# Exploring a minibinder against a core-binding domain protein

The target is a core-binding (CB) domain-containing protein from Burkholderiaceae. Every structure here is a model, and every effect on binding is a computed judgment of that model's interface, not a measurement.

Target sequence: MPLTDLSARSAKPKDKSYRLADGMGMYLEVMPNGSKYWRLKYRHAGKEKRLALGVYPGVSLAQARAARDDARRQLAAGIDPSNARQQAKLVATTARGNTFEILAREWHEKECAAWTTHYAANVLNSLEIDIFPAIGSCSITEITPPQILAVFRKVESRGVVETVSRLHQRCSSVFRYAIITGRATYNPSSYT

Starting design: SEEEKKEALRRFKQNVLTIVAIFSNALKEMLTGEEKYTPRDIARLFQLMDKALAQAYEQYLREQ

Backbone model:
């Protein structure tokens, strides 16, 4: 029997998760904590697979059915819906603009293996406190030397010259990382 | 051969269908998801799609 809005809304949690079928491989999974998930069970290349279609009630029965029908059209075309979703996330990430904060966090992640846990935390914390508020959301290619200078002058006003030197080195490393990885052609911090 | 040409066309059509599925999912996420994407990011997505389609066609031509 297909689900109704009423049966989805009124389903109560039990000690173990259970499923309420709607049809064509879609079901509502009701968790012991009361969460309700739309899922599609399907087969591709001889393997049984599951696709998440959303969370009830934010995703309605009608919306879940539309997502099921889209996934089943992909299956009919020979496309694995799970793989297509995974590839879509990668493509969206590639299309996203490269901001200073995105590249700095990526650079920091790659450098962590060479540092102590304490030092790695200090490096990231210094960027988060003094750099990201000003330029973290800026495109890596659009940050100018005057913007960098303004940031360091603000840090200097706290009276700590050694801190400015360390921050300059760290910012320069992030820009060099951007250049090495093909995301920039120019290091604006070189004009200090 | 004629069989190689038929397989090349089948492969091209399958590649295009796959590209459309991937980019449709990506666009839907960008337009309706919780993460913020700018109009410039969406324009870049279309540039990536155009590049993928061009590569599929270039592969088809090489198999002729």
């Amino acid at each position: 029997m297909p689900l109704t809005d009423l049966s989805a809304r009124s389903a109560k949690p039990k000690d173990k998760s259970y499923r309420l079928a709607d049809g064509m491989g879609m079901y509502l999974e009701v968790m012991p904590n009361g969460s309700k998930y739309w899922r599609l069970k399907y087969r591709h290349a001889g393997k049984e697979k599951r696709l998440a279609l959303g969370v009830y009630p934010g995703v309605s029965l009608a919306q879940a059915r539309a997502a099921r029908d889209d996934a089943r059209r992909q299956l009919a075309a020979g496309i694995d819906p799970s793989n297509a979703r995974q590839q879509a996330k990668l493509v969206a990430t590639t299309a996203r603009g490269n901001t200073f904060e995105i590249l700095a966090r990526e650079w920091h992640e790659k450098e962590c293996a060479a540092w102590t846990t304490h030092y790695a935390a200090n490096v990231l914390n210094s960027l988060e406190i003094d750099i990201f508020p000003a330029i973290g959301s800026c495109s890596i290619t659009e940050i100018t030397p005057p913007q960098i200078l303004a940031v360091f002058r603000k840090v200097e006003s706290r009276g700590v010259v050694e801190t400015v030197s360390r921050l300059h080195q760290r910012c320069s490393s992030v820009f060099r990382y951007a250049i090495i990885t093909g995301r920039a052609t120019y290091n604006p911090s070189s004009y200090t | 051969s004629e069989e190689e040409k038929k397989e090349a066309l089948r492969r091209f059509k399958q590649n295009v269908l796959t590209i459309v599925a991937i980019f449709s999912n990506a666009l839907k996420e960008m337009l309706t998801g919780e993460e913020k994407y700018t109009p410039r990011d969406i324009a870049r997505l279309f540039q990536l799609m155009d590049k993928a389609l061009a590569q599929a066609y270039e592969q088809y031509l090489r198999e002729q």

The 64-residue binder meets the target with two helices and the loop between them. Along helix 1, Q14 hydrogen-bonds to the backbone of target A77, A21 rests on target I79, and I22, F23, A26 and M30 cover the target's helical surface from A84 to A92. In the binder's loop, E35 forms a salt bridge with target R96, and Y37 leans on target A92 and R96. From helix 2, D41, R44, L45 and L48 gather around target T94 to G97, while R40 pairs with target E142.

Each mutant is built on the reference, meaning the best design so far, and compared with it.

Mutant 1. What does A21Y do in helix 1? Result: predicted binding is sharply reduced. The alanine sits against target I79, and with tyrosine there the model cannot place the binder reliably. This version of the interface may not accommodate the larger ring, though the contacts cannot establish that.

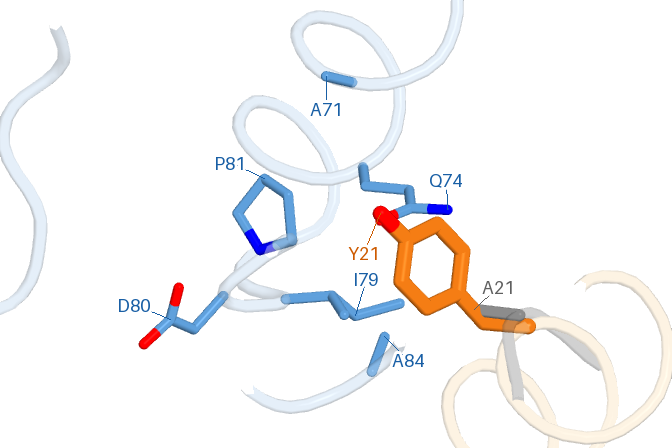
A21Y overlaid on the earlier pose near target Q74, I79 and A84, with the old side chain gray, the new one orange and target residues blue. These views use one predicted model apiece and draw its polar contacts as dashes; the discussion ignores those that don't recur across predictions.

Mutant 2. How does D50I, in helix 2, fare? Result: it underperforms in silico. The aspartate has no consistent partner on the target, yet replacing it with a hydrophobic side chain leaves the pose uncertain. The contacts offer no explanation.

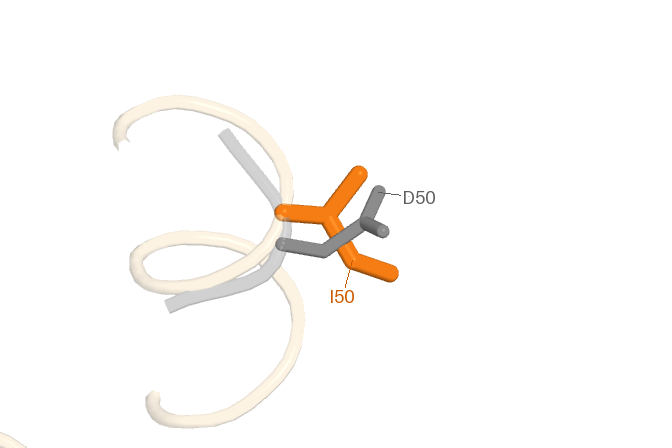
D50I in close-up, with no target residue near enough to draw.

Mutant 3. What about K51I, next door? Result: the mutant is predicted to bind more weakly. The lysine also lacks a regular target contact, and again no dependable pose emerges. The cause may lie within the binder, since β-branched isoleucine suits a helix less well than lysine.

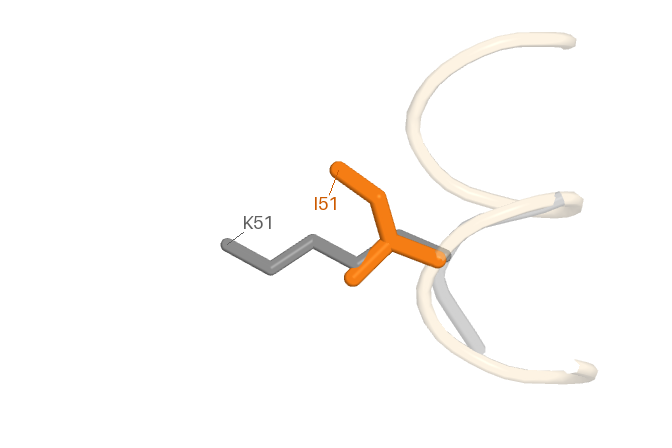
K51I overlaid on the earlier pose, with no target residue in drawing range.

Mutant 4. What happens with I22M/M30Y/D41S, spanning both helices? Result: the modelled interface deteriorates badly. In the reference, I22 nestles against target A84, Q87 and A88, M30 covers target A92, and D41 meets target R96 and hydrogen-bonds to the backbone of G97. The mutant has no convincing pose, and the blame cannot be assigned to any one replacement.

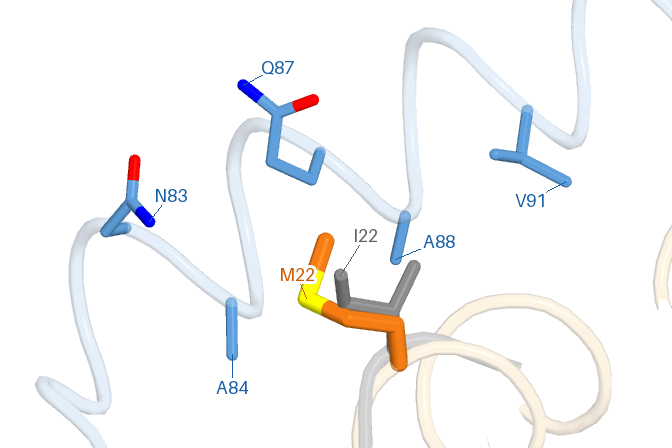
I22M overlaid on the earlier pose beside target A84, Q87, A88 and V91.

Mutant 5. And M30E, in helix 1, by itself? Result: it is predicted to impair binding severely. Methionine lies against the methyl group of target A92, whereas the glutamate mutant finds no settled placement. A carboxylate is probably costly to bury on this nonpolar patch.

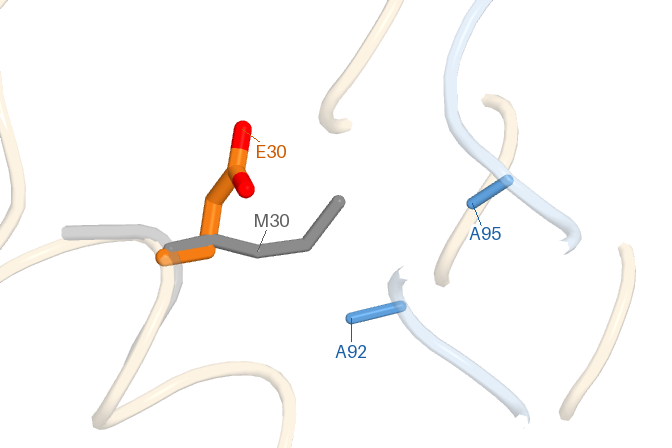
M30E overlaid on the earlier pose next to target A92 and A95.

Mutant 6. What comes of K36G in the loop? Result: predicted binding is essentially unchanged. Lysine and glycine both just graze target R96, suggesting that the long side chain contributes little. The starting design remains the reference.

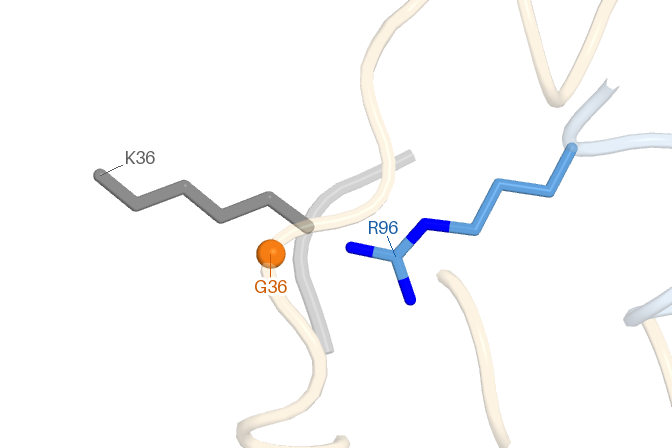
K36G in close-up beside target R96.

Mutant 7. How does helix 2 take R44F? Result: the mutant is predicted to bind far more weakly. The arginine lies along target A95 and hydrogen-bonds to its backbone, and with phenylalanine the pose becomes unreliable. A rigid ring with no hydrogen-bond donor may be a poor match for this end of the target helix.

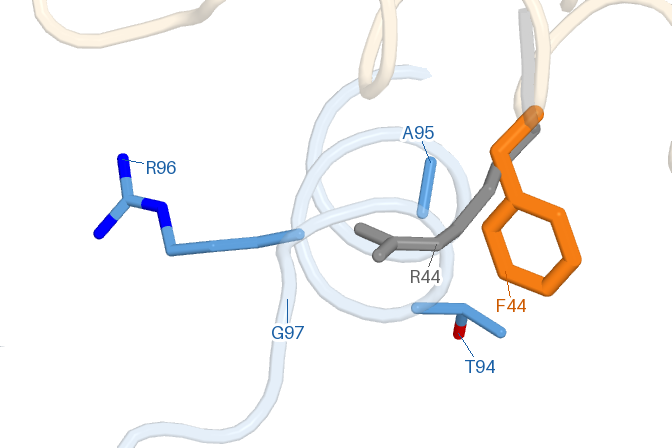
R44F overlaid on the earlier pose near target T94, A95, R96 and G97.

Mutant 8. What is the effect of L17K/E29M/K36G, across helix 1 and the loop? Result: it outperforms the reference in silico. Where E29 has no lasting contact, M29 settles against target A88 and K89, plausibly using the lysine's hydrocarbon stem as a nonpolar surface. Binder position 17 still only skims target A77 and I79, position 36 still grazes target R96, and binder Y37 loses target A92. The new methionine contact is a likely contributor, but this mutant does not isolate it. All three replacements enter the reference.

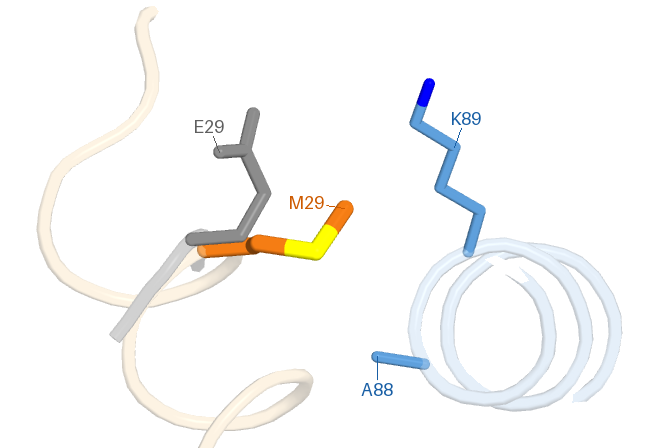
E29M in close-up with target A88 and K89.

Mutant 9. What if that position changes again, with M29K? Result: predicted binding falls steeply. The methionine's fit against target A88 and K89 gives way to an uncertain pose. Lysine is similarly long and flexible, but its positive charge may be repelled by target K89 and nearby R85. The reference keeps M29.

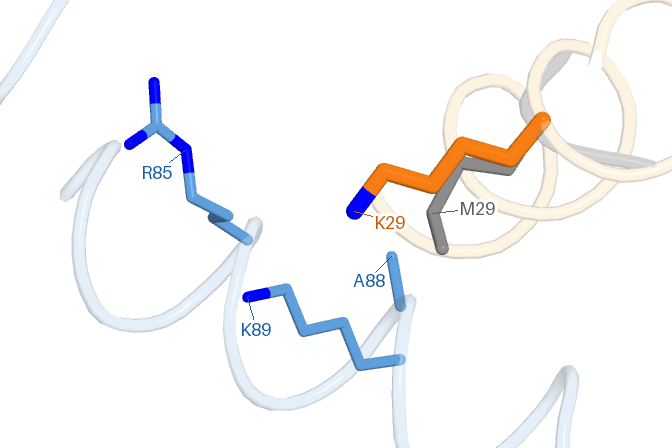
M29K overlaid on the earlier pose near target R85, A88 and K89.

Mutant 10. How does N25L, one turn earlier in helix 1, perform? Result: the mutant is predicted to bind more tightly. Asparagine only brushes target Q74, A84, R85 and A88, while leucine sits firmly against R85 and A88. It probably covers the alanine and the arginine's stem better than a polar amide can. Elsewhere, binder M30 reaches target A95, and the backbone of binder G36 hydrogen-bonds to target R96 as Y37 lets go of it. N25L is carried forward.

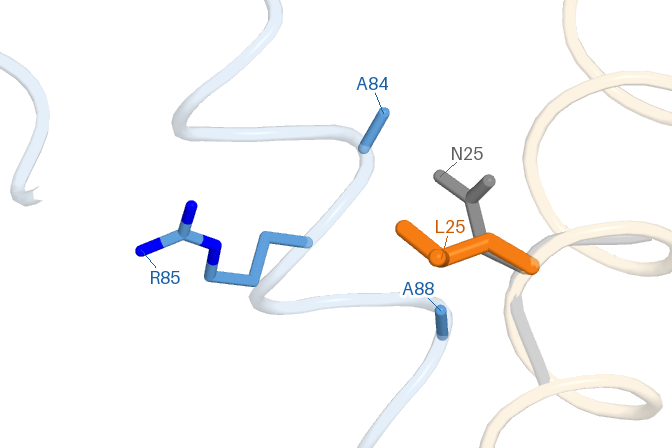
N25L beside target A84, R85 and A88, with the old binder overlaid on the new pose.

Mutant 11. What does T38Y do in the loop? Result: the modelled interface is about as good as before. Threonine makes only glancing contact with target R183, and tyrosine finds no regular partner, so the position seems peripheral. The reference keeps T38.

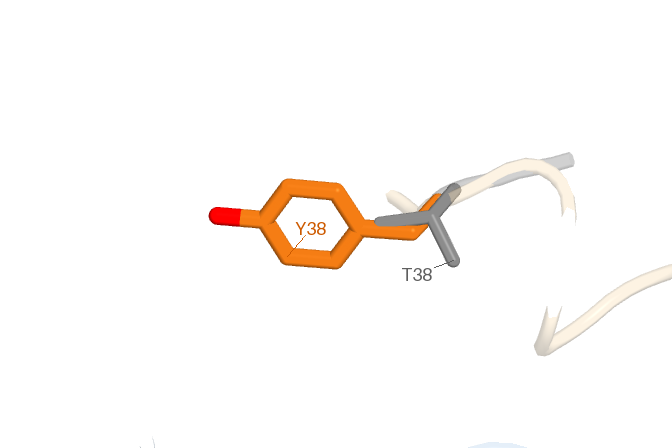
T38Y, with the old binder overlaid on the new pose and no target residue close enough to show.

Mutant 12. How does A21Y fare in the current reference? Result: predicted binding is improved. Alanine now scarcely reaches target I79, whereas tyrosine spreads over target Q74, I79 and A84 and hydrogen-bonds to D70. Binder A26 also gains contact with target V91, which binder L45 loses. This same replacement is heavily penalized in mutant 1, so its value depends on context. Perhaps the intervening replacements seat helix 1 in a way that leaves room for the ring. Y21 joins the reference.

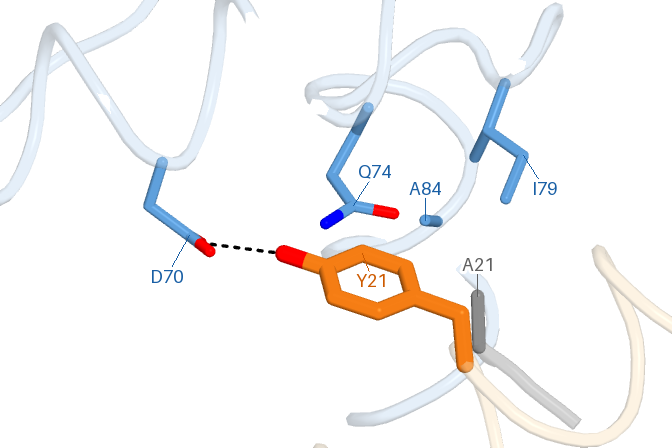
A21Y in close-up with target D70, Q74, I79 and A84.

Mutant 13. What follows from D41E in helix 2? Result: predicted binding stays about level. Both acids lie against target R96, and the longer glutamate adds a salt bridge to it. That may bring little because binder E35 already pairs with the same arginine. D41 stays.

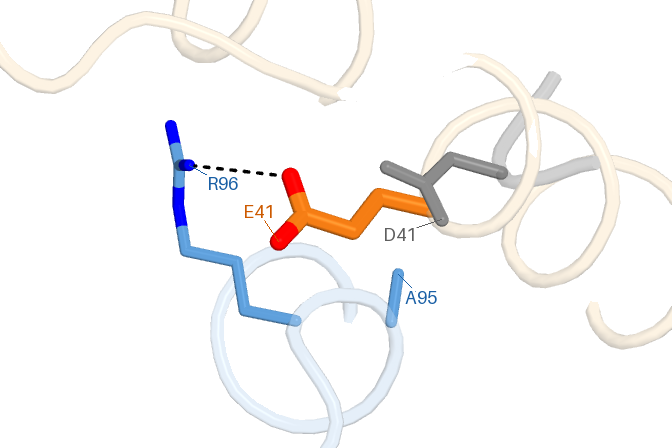
D41E in close-up next to target A95 and R96.

Mutant 14. What about L25F/E35D/R40M, in helix 1, the loop and helix 2? Result: the combination is predicted to impair binding. F25 keeps the leucine's contacts with target R85 and A88, and position 40 has no stable partner either before or after. The shorter D35 loses the salt bridge and only just reaches target R96, while binder A26 slips off target V91. The lost bridge is a plausible cause, but the replacements are not tested separately.

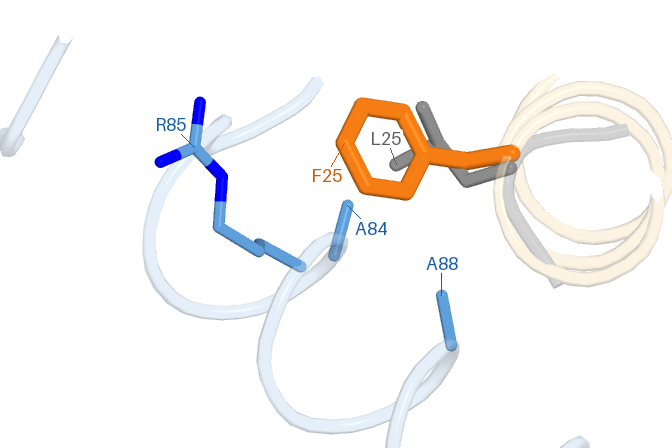
L25F in close-up with target A84, R85 and A88.

Mutant 15. How does I22N behave in helix 1? Result: the modelled interface deteriorates. Asparagine keeps the isoleucine's contacts with target A84 and Q87 but loses A88. Binder A26 also leaves target V91, which L45 regains, and binder M30 comes away from target A95 and R96. The branched hydrophobic side chain probably helps seat the whole helix.

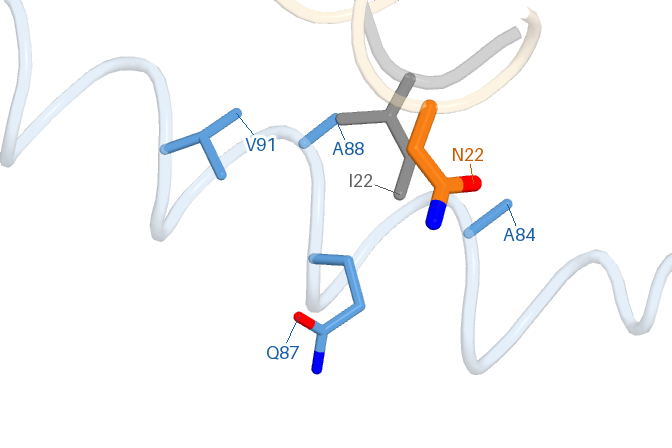
I22N in close-up among target A84, Q87, A88 and V91.

Mutant 16. What does Y21R do in the same helix? Result: it is predicted to bind more weakly. Arginine turns the hydrogen bond with target D70 into a salt bridge and still touches target Q74 and I79, but gives up A84. Binder A26, M30 and L45 shift just as in mutant 15. In this background, the ring's broad coverage appears to be worth more than a charge pair.

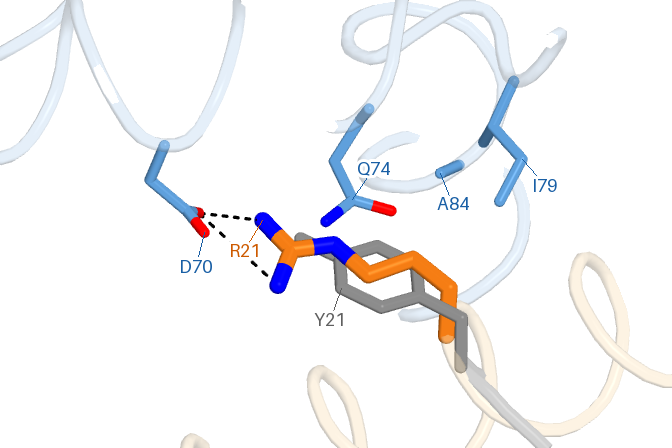
Y21R in close-up with target D70, Q74, I79 and A84.

The best design overall is mutant 12, which carries L17K/A21Y/N25L/E29M/K36G. It is predicted to bind far more tightly than the starting design, and its interface is modelled with confidence.

Final design: SEEEKKEALRRFKQNVKTIVYIFSLALKMMLTGEEGYTPRDIARLFQLMDKALAQAYEQYLREQ

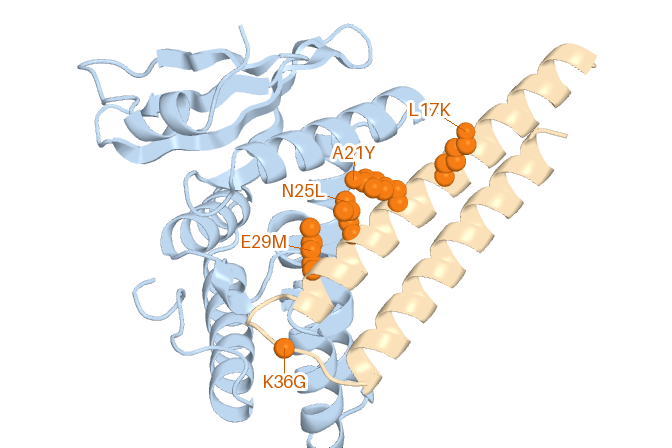
The whole final complex, with the target pale blue, the binder pale orange and the side chains that differ from the start as orange spheres.

So what does this target want from a binder? The predictions favor a hydrophobic stripe on helix 1, laid along the target's alanine-rich helix: I22 over target A84, Q87 and A88, L25 over R85 and A88, M29 over A88 and K89, and M30 over A92, A95 and R96. Tyrosine at binder position 21 extends the interface to target D70, Q74 and I79, but is favored only in the later background that includes L25 and M29.

Around target A95 and R96, the models support keeping binder E35 for its salt bridge, either acid at position 41, and arginine at 44. Binder Q14, F23, A26, L45 and L48 complete the interface, though their preferences are untested.

The predictions argue against asparagine at binder position 22, lysine at 29, glutamate at 30, phenylalanine at 44, arginine in place of Y21, and isoleucine at 50 or 51. A new salt bridge does not by itself improve predicted binding here, and the favored designs are those that cover more of the target's nonpolar surface.